The target is a TonB C-terminal domain-containing protein from a Chitinophagaceae bacterium.

Target sequence: MKRQKLKRPPVQHRTRKVGELVEAVHQWPEFPGGGDVFMKYLDKVGKDVGEFLPKGVTKAYVQVEFIVDKDGVPVNFKILKGVKEGEELEDELIIRMEDMGTWKPALLHGKPVAKKMIQTITVEKP

Starting nanobody, numbered sequentially along the chain: QVQLVESGGGLVQPGRSLRLSCAASGYAVSVLSSAWYRQAPGKQRELVASITTLDRIRYADSVKGRFTISRDNGKNTVYLQMNSLKPEDTAVYYCNVRSKKYWGQGTQVTVSS

Predicted complex (target, then binder):
């Protein structure tokens, strides 16, 4: 899997479900269909939520953090960098990205582990 | 496997209250967004309330000030407190976890004299 633009994720406190994290992995999580399909997914979701951009804004960048858990489920979405007056946009983006399907989880020593992901989403009106 | 079970619907008079519950299993309600939708006969299903993983809450305009969504992580349950019920609130109410397209079976709320 190609390395995406990653930033060092913050250490998470005591999430009791699949939210336990490792900083380093041998194999990164893989979106269904691979990285090129993921890039197309990101482009599509950014356009799909474009109608929720604040008035007068035609393009913005939203930085999203989420966890791919050990079962490959994307959970625990957070907005790291948002859009001024963009709470509706941010919420719509999270809700849609929760539905992006089941990933191949990250591996450490051959075992699936939870891994934090950071993505920048380009949001634009169609 | 994710399962959602709604309860708390019924027949009530206008002005009364009901509390709907959505008991979840197979995931923690804290890590995914939850929503309540409703559908009246012959109408499209509409969003009533949602709560995201950022704890931001949204309501349909028609229910603002009367309905409250909440979640109890200890009971793994999402609630919809419905006060000052009106005949226009009559519908089947569904709870939903958005990322997995999971829906409960629905619970009927009927507000009538």
């Amino acid at each position: 899997m190609k390395r995406q633009k990653l930033k060092r994720p913050p250490v998470q406190h005591r999430t009791r479900k699949v939210g336990e994290l490792v900083e380093a992995v041998h194999q990164w999580p893989e979106f269904p269909g691979g990285g090129d399909v993921f890039m197309k997914y990101l482009d599509k979701v950014g356009k799909d939520v474009g109608e929720f951009l604040p008035k007068g804004v035609t393009k913005a960048y939203v930085q999203v953090e989420f966890i791919v858990d050990k079962d490959g489920v994307p959970v625990n979405f957070k907005i790291l960098k948002g859009v001024k007056e963009g709470e509706e946009l941010e919420d719509e983006l999270i809700i849609r990205m929760e539905d992006m399907g089941t990933w191949k989880p990250a591996l450490l020593h051959g075992k699936p582990v939870a891994k934090k992901m950071i993505q920048t989403i380009t949001v634009e009106k169609p | 496997q994710v399962q959602l079970v709604e309860s708390g619907g019924g027949l009530v008079q206008p002005g009364r209250s009901l509390r709907l519950s959505c008991a979840a299993s197979g995931y923690a309600v804290s890590v995914l967004s939850s929503a309540w939708y409703r559908q009246a006969p012959g109408k499209q299903r509409e969003l009533v309330a949602s709560i995201t993983t950022l704890d931001r809450i949204r309501y349909a305009d028609s229910v603002k000030g009367r309905f409250t969504i909440s979640r109890d992580n200890g009971k793994n349950t999402v609630y919809l407190q419905m006060n000052s019920l009106k005949p226009e609130d009559t519908a089947v109410y569904y709870c939903n976890v958005r990322s997995k397209k999971y829906w409960g079976q629905g619970t009927q709320v009927t507000v009538s004299s």

Nothing here comes from a binding experiment: every structure and every outcome is a computed prediction.

## Mutant 1: threonine at 54

The first mutant has threonine in place of Leu54, a residue in the nanobody's CDR2 loop that rests against the target's Lys78 and Ile94. The result is a predicted loss, so the starting design remains the parent sequence. No reliable binding pose emerges. Threonine is shorter and more polar than leucine, and probably covers this nonpolar patch less well.

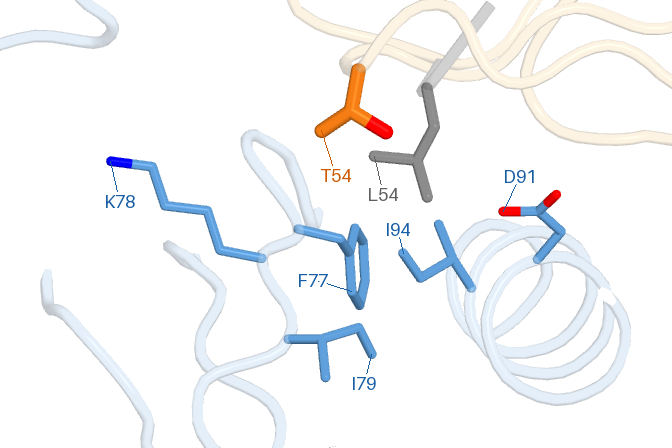
Threonine (orange) in place of Leu54 (gray), with the target's Phe77, Lys78, Ile79, Asp91 and Ile94 in blue. Dashes in these pictures mark polar contacts in a single prediction; only those that persist from model to model count as bonds in the text.

## Mutant 2: glycine at 99

In CDR3, glycine goes in place of Ser99, which only grazes the target's Glu98 and Asp99. This brings a predicted gain, and the mutant becomes the parent sequence. Glycine itself just brushes the target's Ile95 and Asp99, so the contacts do not explain the improvement. Removing the side chain may let the loop settle more comfortably beside the target's helix.

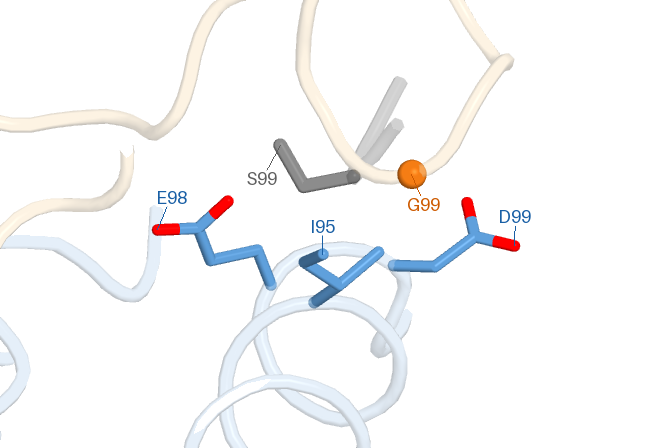
Glycine in place of Ser99, beside the target's Ile95, Glu98 and Asp99.

## Mutant 3: threonine at 54, with Gly99

Threonine appears in place of Leu54 again, now in a parent sequence where the leucine packs against the target's Ile94. This time the predicted loss is large, and leucine stays. The complex is again too uncertain to read. Seeing the same direction in both backgrounds supports the idea that this spot needs a hydrophobic side chain with some reach.

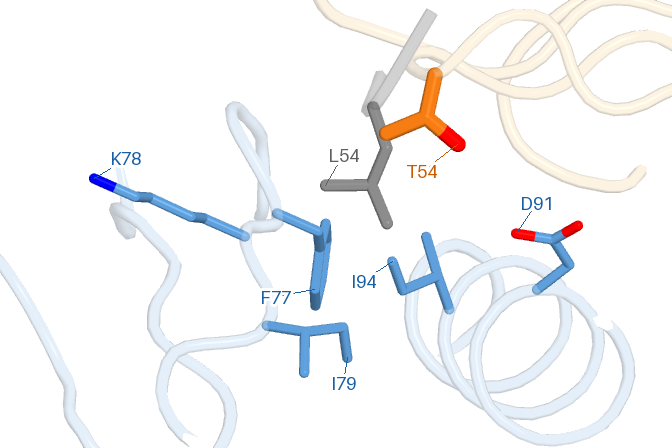
Threonine in place of Leu54, near the target's Lys78, Ile79 and Ile94.

## Mutant 4: phenylalanine at 32

This substitution puts phenylalanine in place of Leu32, a CDR1 residue lying against the target's Val75 and Glu98. A large predicted gain follows, and Phe32 joins Gly99 in the parent sequence.

The ring sits on the target's Val73 and Val75. Nearby, the binder's Tyr27 now leans on the target's Arg16 and hydrogen bonds to both Arg16 and Asp69, while the binder's Arg98 gives up its contact with Val73. A broad aromatic face likely suits these valines, and some of the benefit may come from drawing Tyr27 into the interface.

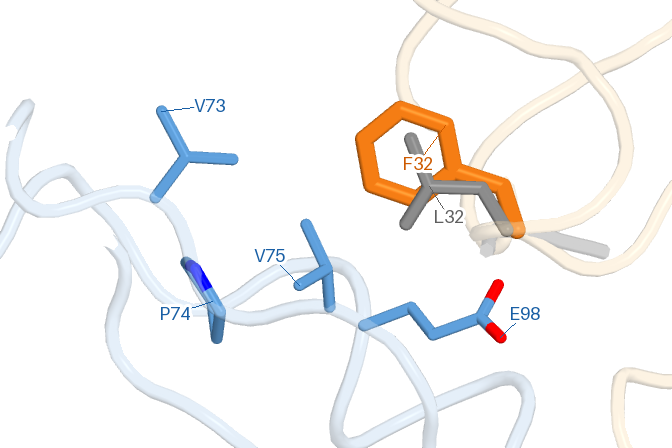
Phenylalanine in place of Leu32, with the target's Val73, Pro74, Val75 and Glu98.

## Mutant 5: asparagine at 27

Next comes asparagine in place of Tyr27 in CDR1. The tyrosine hydrogen bonds to the target's Arg16 and Asp69 and packs against Arg16, Val73 and Val75. The substitution is a predicted loss and is dropped. Asparagine finds no lasting contact, and the nanobody shifts, bringing its Phe32 against the target's Glu98. The small amide is probably too short to reach tyrosine's partners, and it has no ring to lay over the valines.

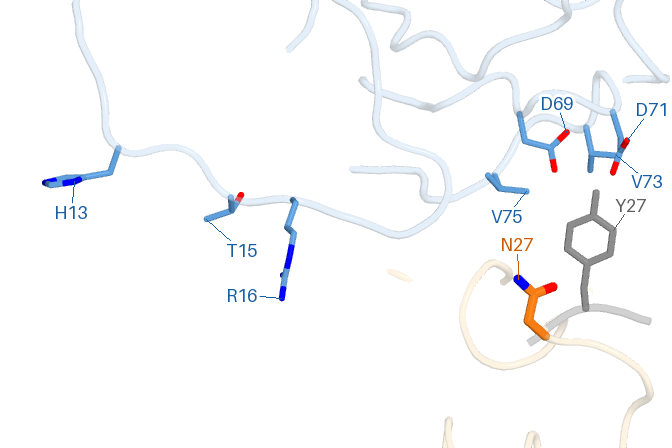
Asparagine in place of Tyr27, with the target's Arg16, Asp69, Val73 and Val75.

## Mutant 6: glycine at 33

Here glycine stands in place of Ser33, a CDR1 residue that hydrogen bonds to the target's Glu98 through both backbone and side chain. The outcome is a large predicted loss, leaving the parent sequence as it is. The mutant cannot be placed on the target with confidence. Glycine removes a hydroxyl well suited to a carboxylate, and its flexibility may also loosen the backbone bond.

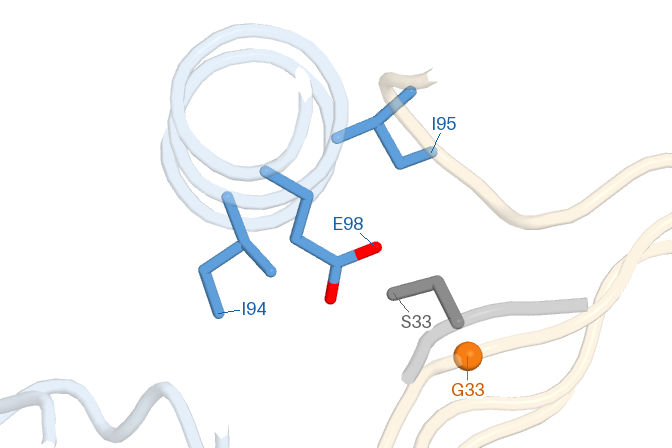
Glycine in place of Ser33, overlaid on the parent's pose, with the target's Ile94, Ile95 and Glu98.

## Mutant 7: histidine at 52

The binder's Thr52, in CDR2, sits against Asp91 and Ile95 on the target's helix. Histidine in place of Thr52 produces a large predicted loss, and threonine is retained. There is no dependable pose to inspect, but a plausible reading is that the imidazole ring needs more room than the helix face allows.

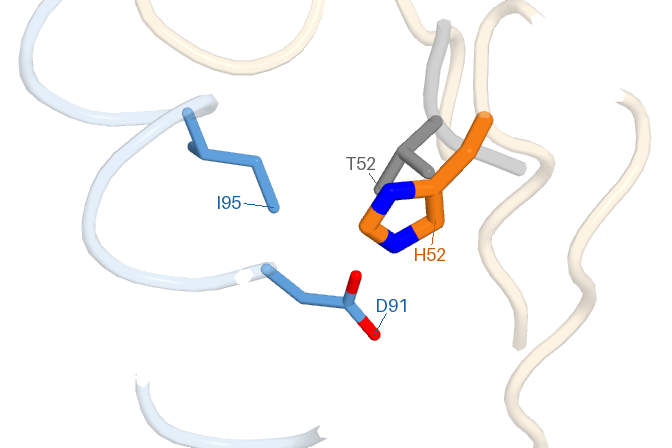
Histidine in place of Thr52, overlaid on the parent's pose, with the target's Asp91 and Ile95.

## Mutant 8: serine at 99

Serine in place of Gly99 restores the original CDR3 residue, now alongside Phe32. In the current parent sequence, the glycine backbone hydrogen bonds to the target's Glu98. The reversal gives a large predicted loss, so glycine stays. No convincing pose forms. The loop may lie so close to the target, or bend in such a way, that even a small side chain interferes.

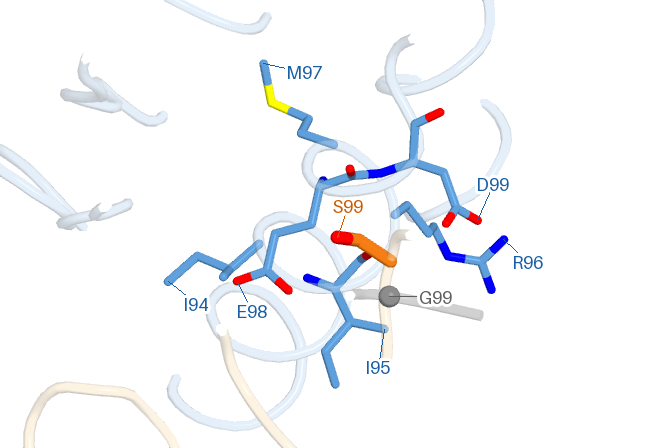
Serine in place of Gly99, overlaid on the parent's pose, with the target's Ile95, Glu98 and Asp99.

## Mutant 9: glutamine at 28

This mutant carries glutamine in place of Ala28, a CDR1 residue in only faint contact with the target's Thr15. It comes out as a predicted loss and is set aside. Glutamine has no consistent partner, and the pose moves: the binder's Tyr27 loses its hold on the target's Arg16 and Val75, while Phe32 picks up the target's Glu98. A residue that contributes little directly can still matter, apparently by letting its neighbor sit well.

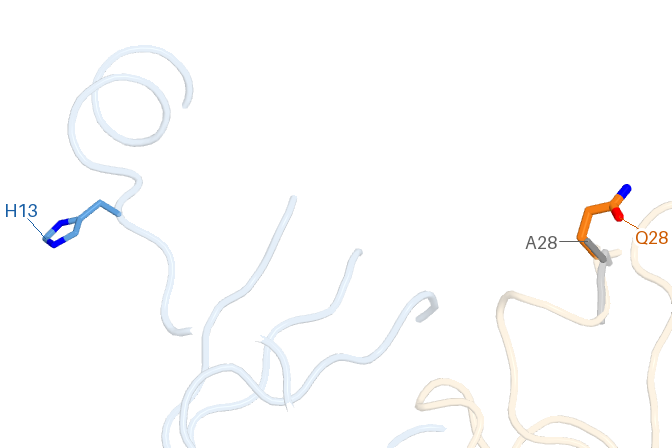
Glutamine in place of Ala28, shown with the target's His13.

## Mutant 10: lysine at 56

Lysine in place of Arg56 exchanges one positive residue for another in CDR2. The arginine forms salt bridges with the target's Glu90 and Asp91 and lies against Glu87 and Asp91. The predicted loss is large, and arginine keeps its place. With lysine, the binding arrangement is uncertain. Charge alone seems insufficient, perhaps because arginine's wide guanidinium group can span neighboring carboxylates in a way that lysine's amine cannot.

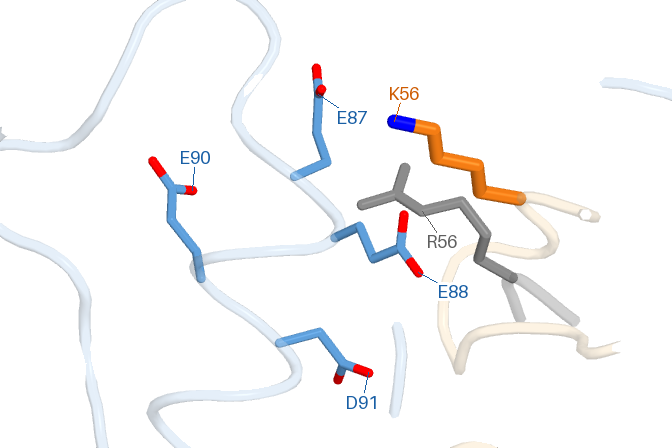
Lysine in place of Arg56, with the target's Glu87, Glu88, Glu90 and Asp91.

## Mutant 11: glutamine at 100

Back in CDR3, glutamine goes in place of Lys100, which lightly touches the target's Asp99. The prediction is essentially unchanged, and the parent sequence keeps its lysine. Glutamine makes the same glancing contact. The positive charge here probably contributes little, despite the acidic residue close by.

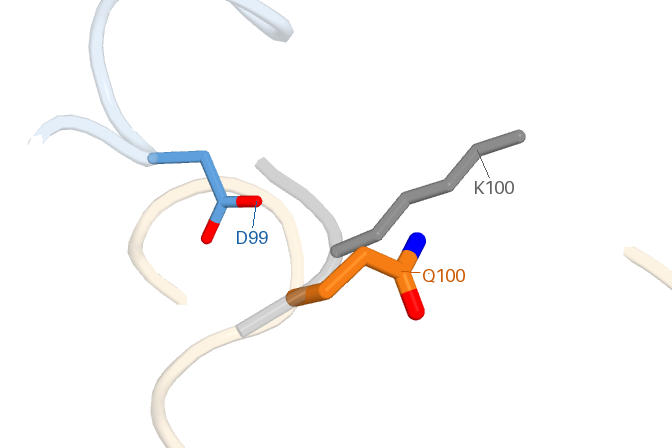
Glutamine in place of Lys100, beside the target's Asp99.

## Mutant 12: glutamate at 54

Now glutamate is tried in place of Leu54, which in this parent sequence nestles among the target's Lys78, Ile79 and Ile94. A large predicted loss rules the substitution out, and it yields no trustworthy pose. Glutamate could in principle pair with Lys78, but it would also bring a charge up against the isoleucines. As with threonine, the likely problem is poorer hydrophobic packing.

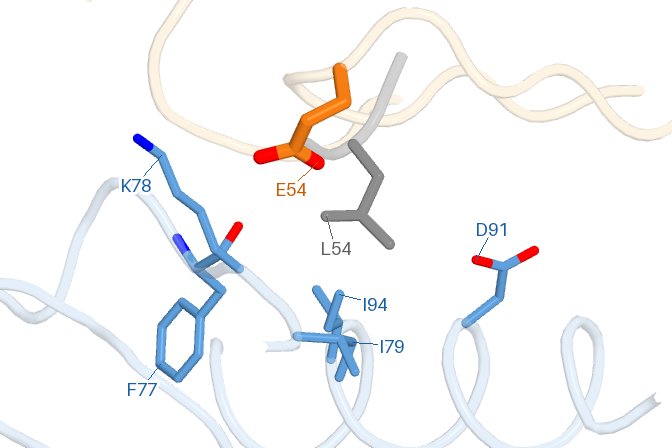
Glutamate in place of Leu54, overlaid on the parent's pose, with the target's Lys78, Ile79 and Ile94.

## Mutant 13: glutamine at 27

Glutamine in place of Tyr27 offers a longer amide than asparagine at the position that contacts the target's Arg16, Asp69, Val73 and Val75. It too registers a predicted loss, and tyrosine remains. Glutamine holds no stable contact, the nanobody shifts, and its Phe32 again meets the target's Glu98. The matching behavior of the amides suggests that hydrogen bonding groups are not enough without tyrosine's ring and reach.

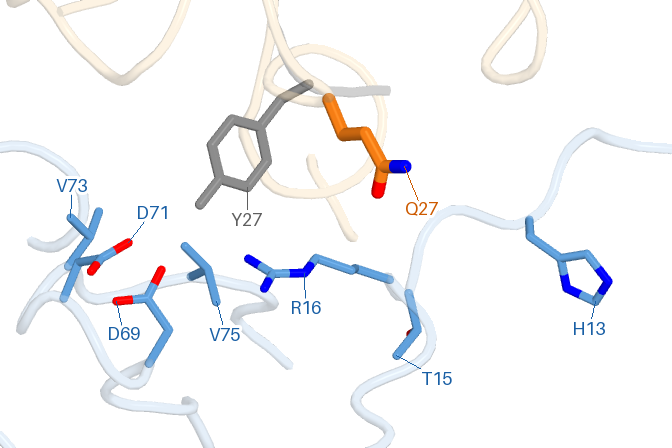
Glutamine in place of Tyr27, with the target's Arg16, Asp69, Val73 and Val75.

## Mutant 14: histidine at 99

This substitution sets histidine in place of Gly99, whose backbone bonds to the target's Glu98. The mutant shows a large predicted loss and is not carried forward. Its position on the target is unresolved. Since small serine and bulky histidine both fare badly, the position probably depends on glycine's lack of a side chain or on its backbone freedom.

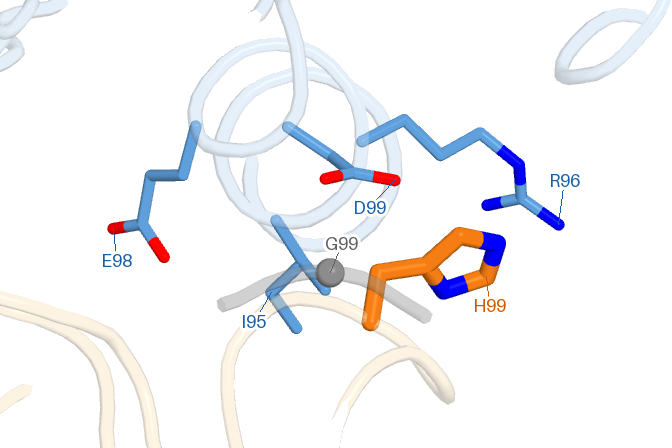
Histidine in place of Gly99, with the target's Ile95, Arg96, Glu98 and Asp99.

## Mutant 15: arginine at 101

Further along CDR3, arginine goes in place of Lys101. The lysine packs against the target's Asp99, bonds to that residue's backbone, and also bonds to it through its own backbone. The result is a predicted gain, and Arg101 enters the parent sequence.

Arginine keeps the packing and the bond to the target's backbone, though the bond from its own backbone disappears. Over in CDR2, Thr52 gains a hydrogen bond to the target's Asp91. The local contacts do not account for the gain, which may reflect a subtly better seating along the helix.

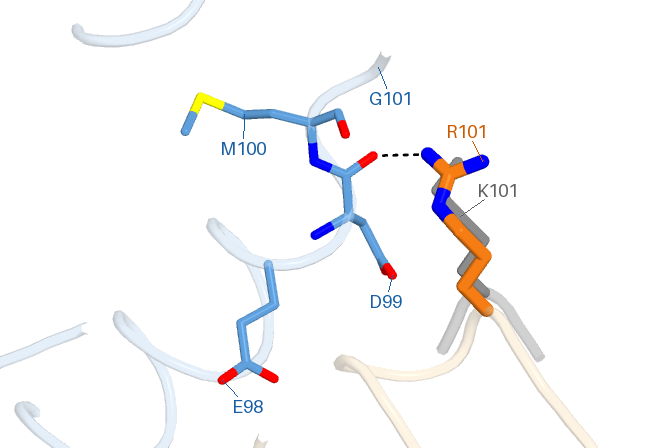
Arginine in place of Lys101, with the target's Glu98, Asp99, Met100 and Gly101.

## Mutant 16: asparagine at 98

The binder's Arg98, in CDR3, lies against the target's Glu98 and hydrogen bonds to the target backbone at Glu98 and Met100. With asparagine in place of Arg98, there is a large predicted loss, and the parent sequence stands. No well-defined complex results. Asparagine can donate hydrogen bonds too, but it likely cannot reach those backbone groups, and it lacks a positive charge to complement this acidic region.

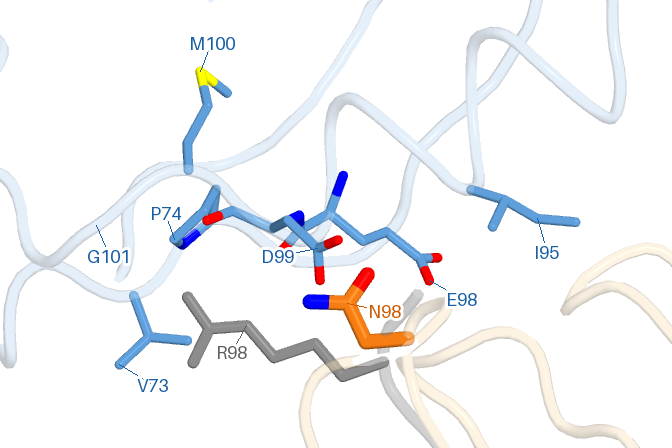
Asparagine in place of Arg98, overlaid on the parent's pose, with the target's Glu98, Asp99 and Met100.

## Mutant 17: leucine at 52

This mutant has leucine in place of Thr52, which now hydrogen bonds to the target's Asp91 as well as touching Asp91 and Ile95. The effect is a large predicted loss, so threonine is kept. Leucine packs against the target's Asp91, Ile94 and Ile95 but makes no hydrogen bond. Meanwhile, the binder's Leu54 and Tyr27 lose contact with the target's Ile94 and Val75, respectively. Together with the histidine result, this suggests that extra bulk here disturbs the fit elsewhere.

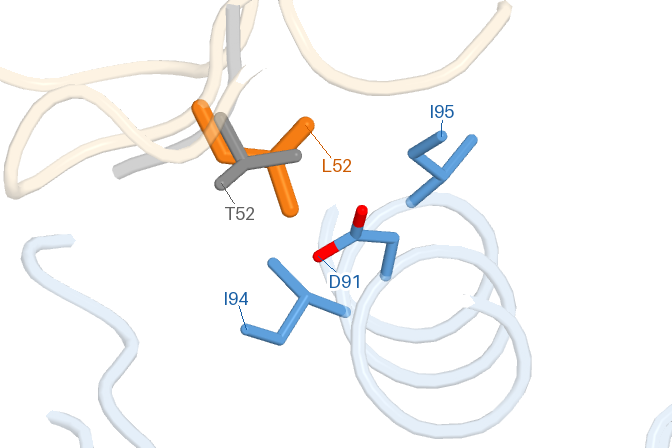
Leucine in place of Thr52, with the target's Asp91, Ile94 and Ile95.

## The resulting design

The best design has phenylalanine in place of Leu32, glycine in place of Ser99 and arginine in place of Lys101. It shows a large predicted gain over the start, and its interface is modeled with confidence.

Final sequence: QVQLVESGGGLVQPGRSLRLSCAASGYAVSVFSSAWYRQAPGKQRELVASITTLDRIRYADSVKGRFTISRDNGKNTVYLQMNSLKPEDTAVYYCNVRGKRYWGQGTQVTVSS

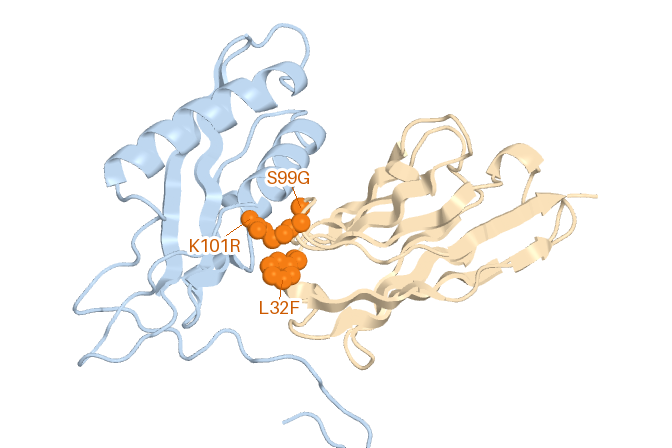
The whole final complex, with the target in pale blue, the binder in pale orange and the side chains that differ from the start as orange spheres.

## What this target wants from a binder

In CDR1, the predictions favor aromatic side chains over the target's Val73 and Val75: phenylalanine at 32, and tyrosine at 27, which also reaches the target's Arg16 and Asp69. They favor a small alanine at 28 and a serine at 33 to bond with the target's Glu98. The binder's Val31 and Thr53 hydrogen bond to the target backbone at Asn76 and Phe77, respectively, though no mutant tests them.

Along the target's acidic helix, the preferred CDR2 has a compact threonine at 52, a hydrophobic leucine at 54 against Ile94, and arginine at 56 to bridge Glu90 and Asp91. The binder's Arg58, also untested, adds salt bridges to the target's Glu88 and Glu92. CDR3 holds the target from Glu98 to Met100, largely through hydrogen bonds involving backbone atoms, and does best with arginines at binder positions 98 and 101 and glycine at 99. Its position 100 accepts either lysine or glutamine.

On the binder, the predictions argue against amides at 27, 28 or 98, glycine at 33, bulk at 52, polar or acidic residues at 54, lysine at 56, and adding a side chain at 99.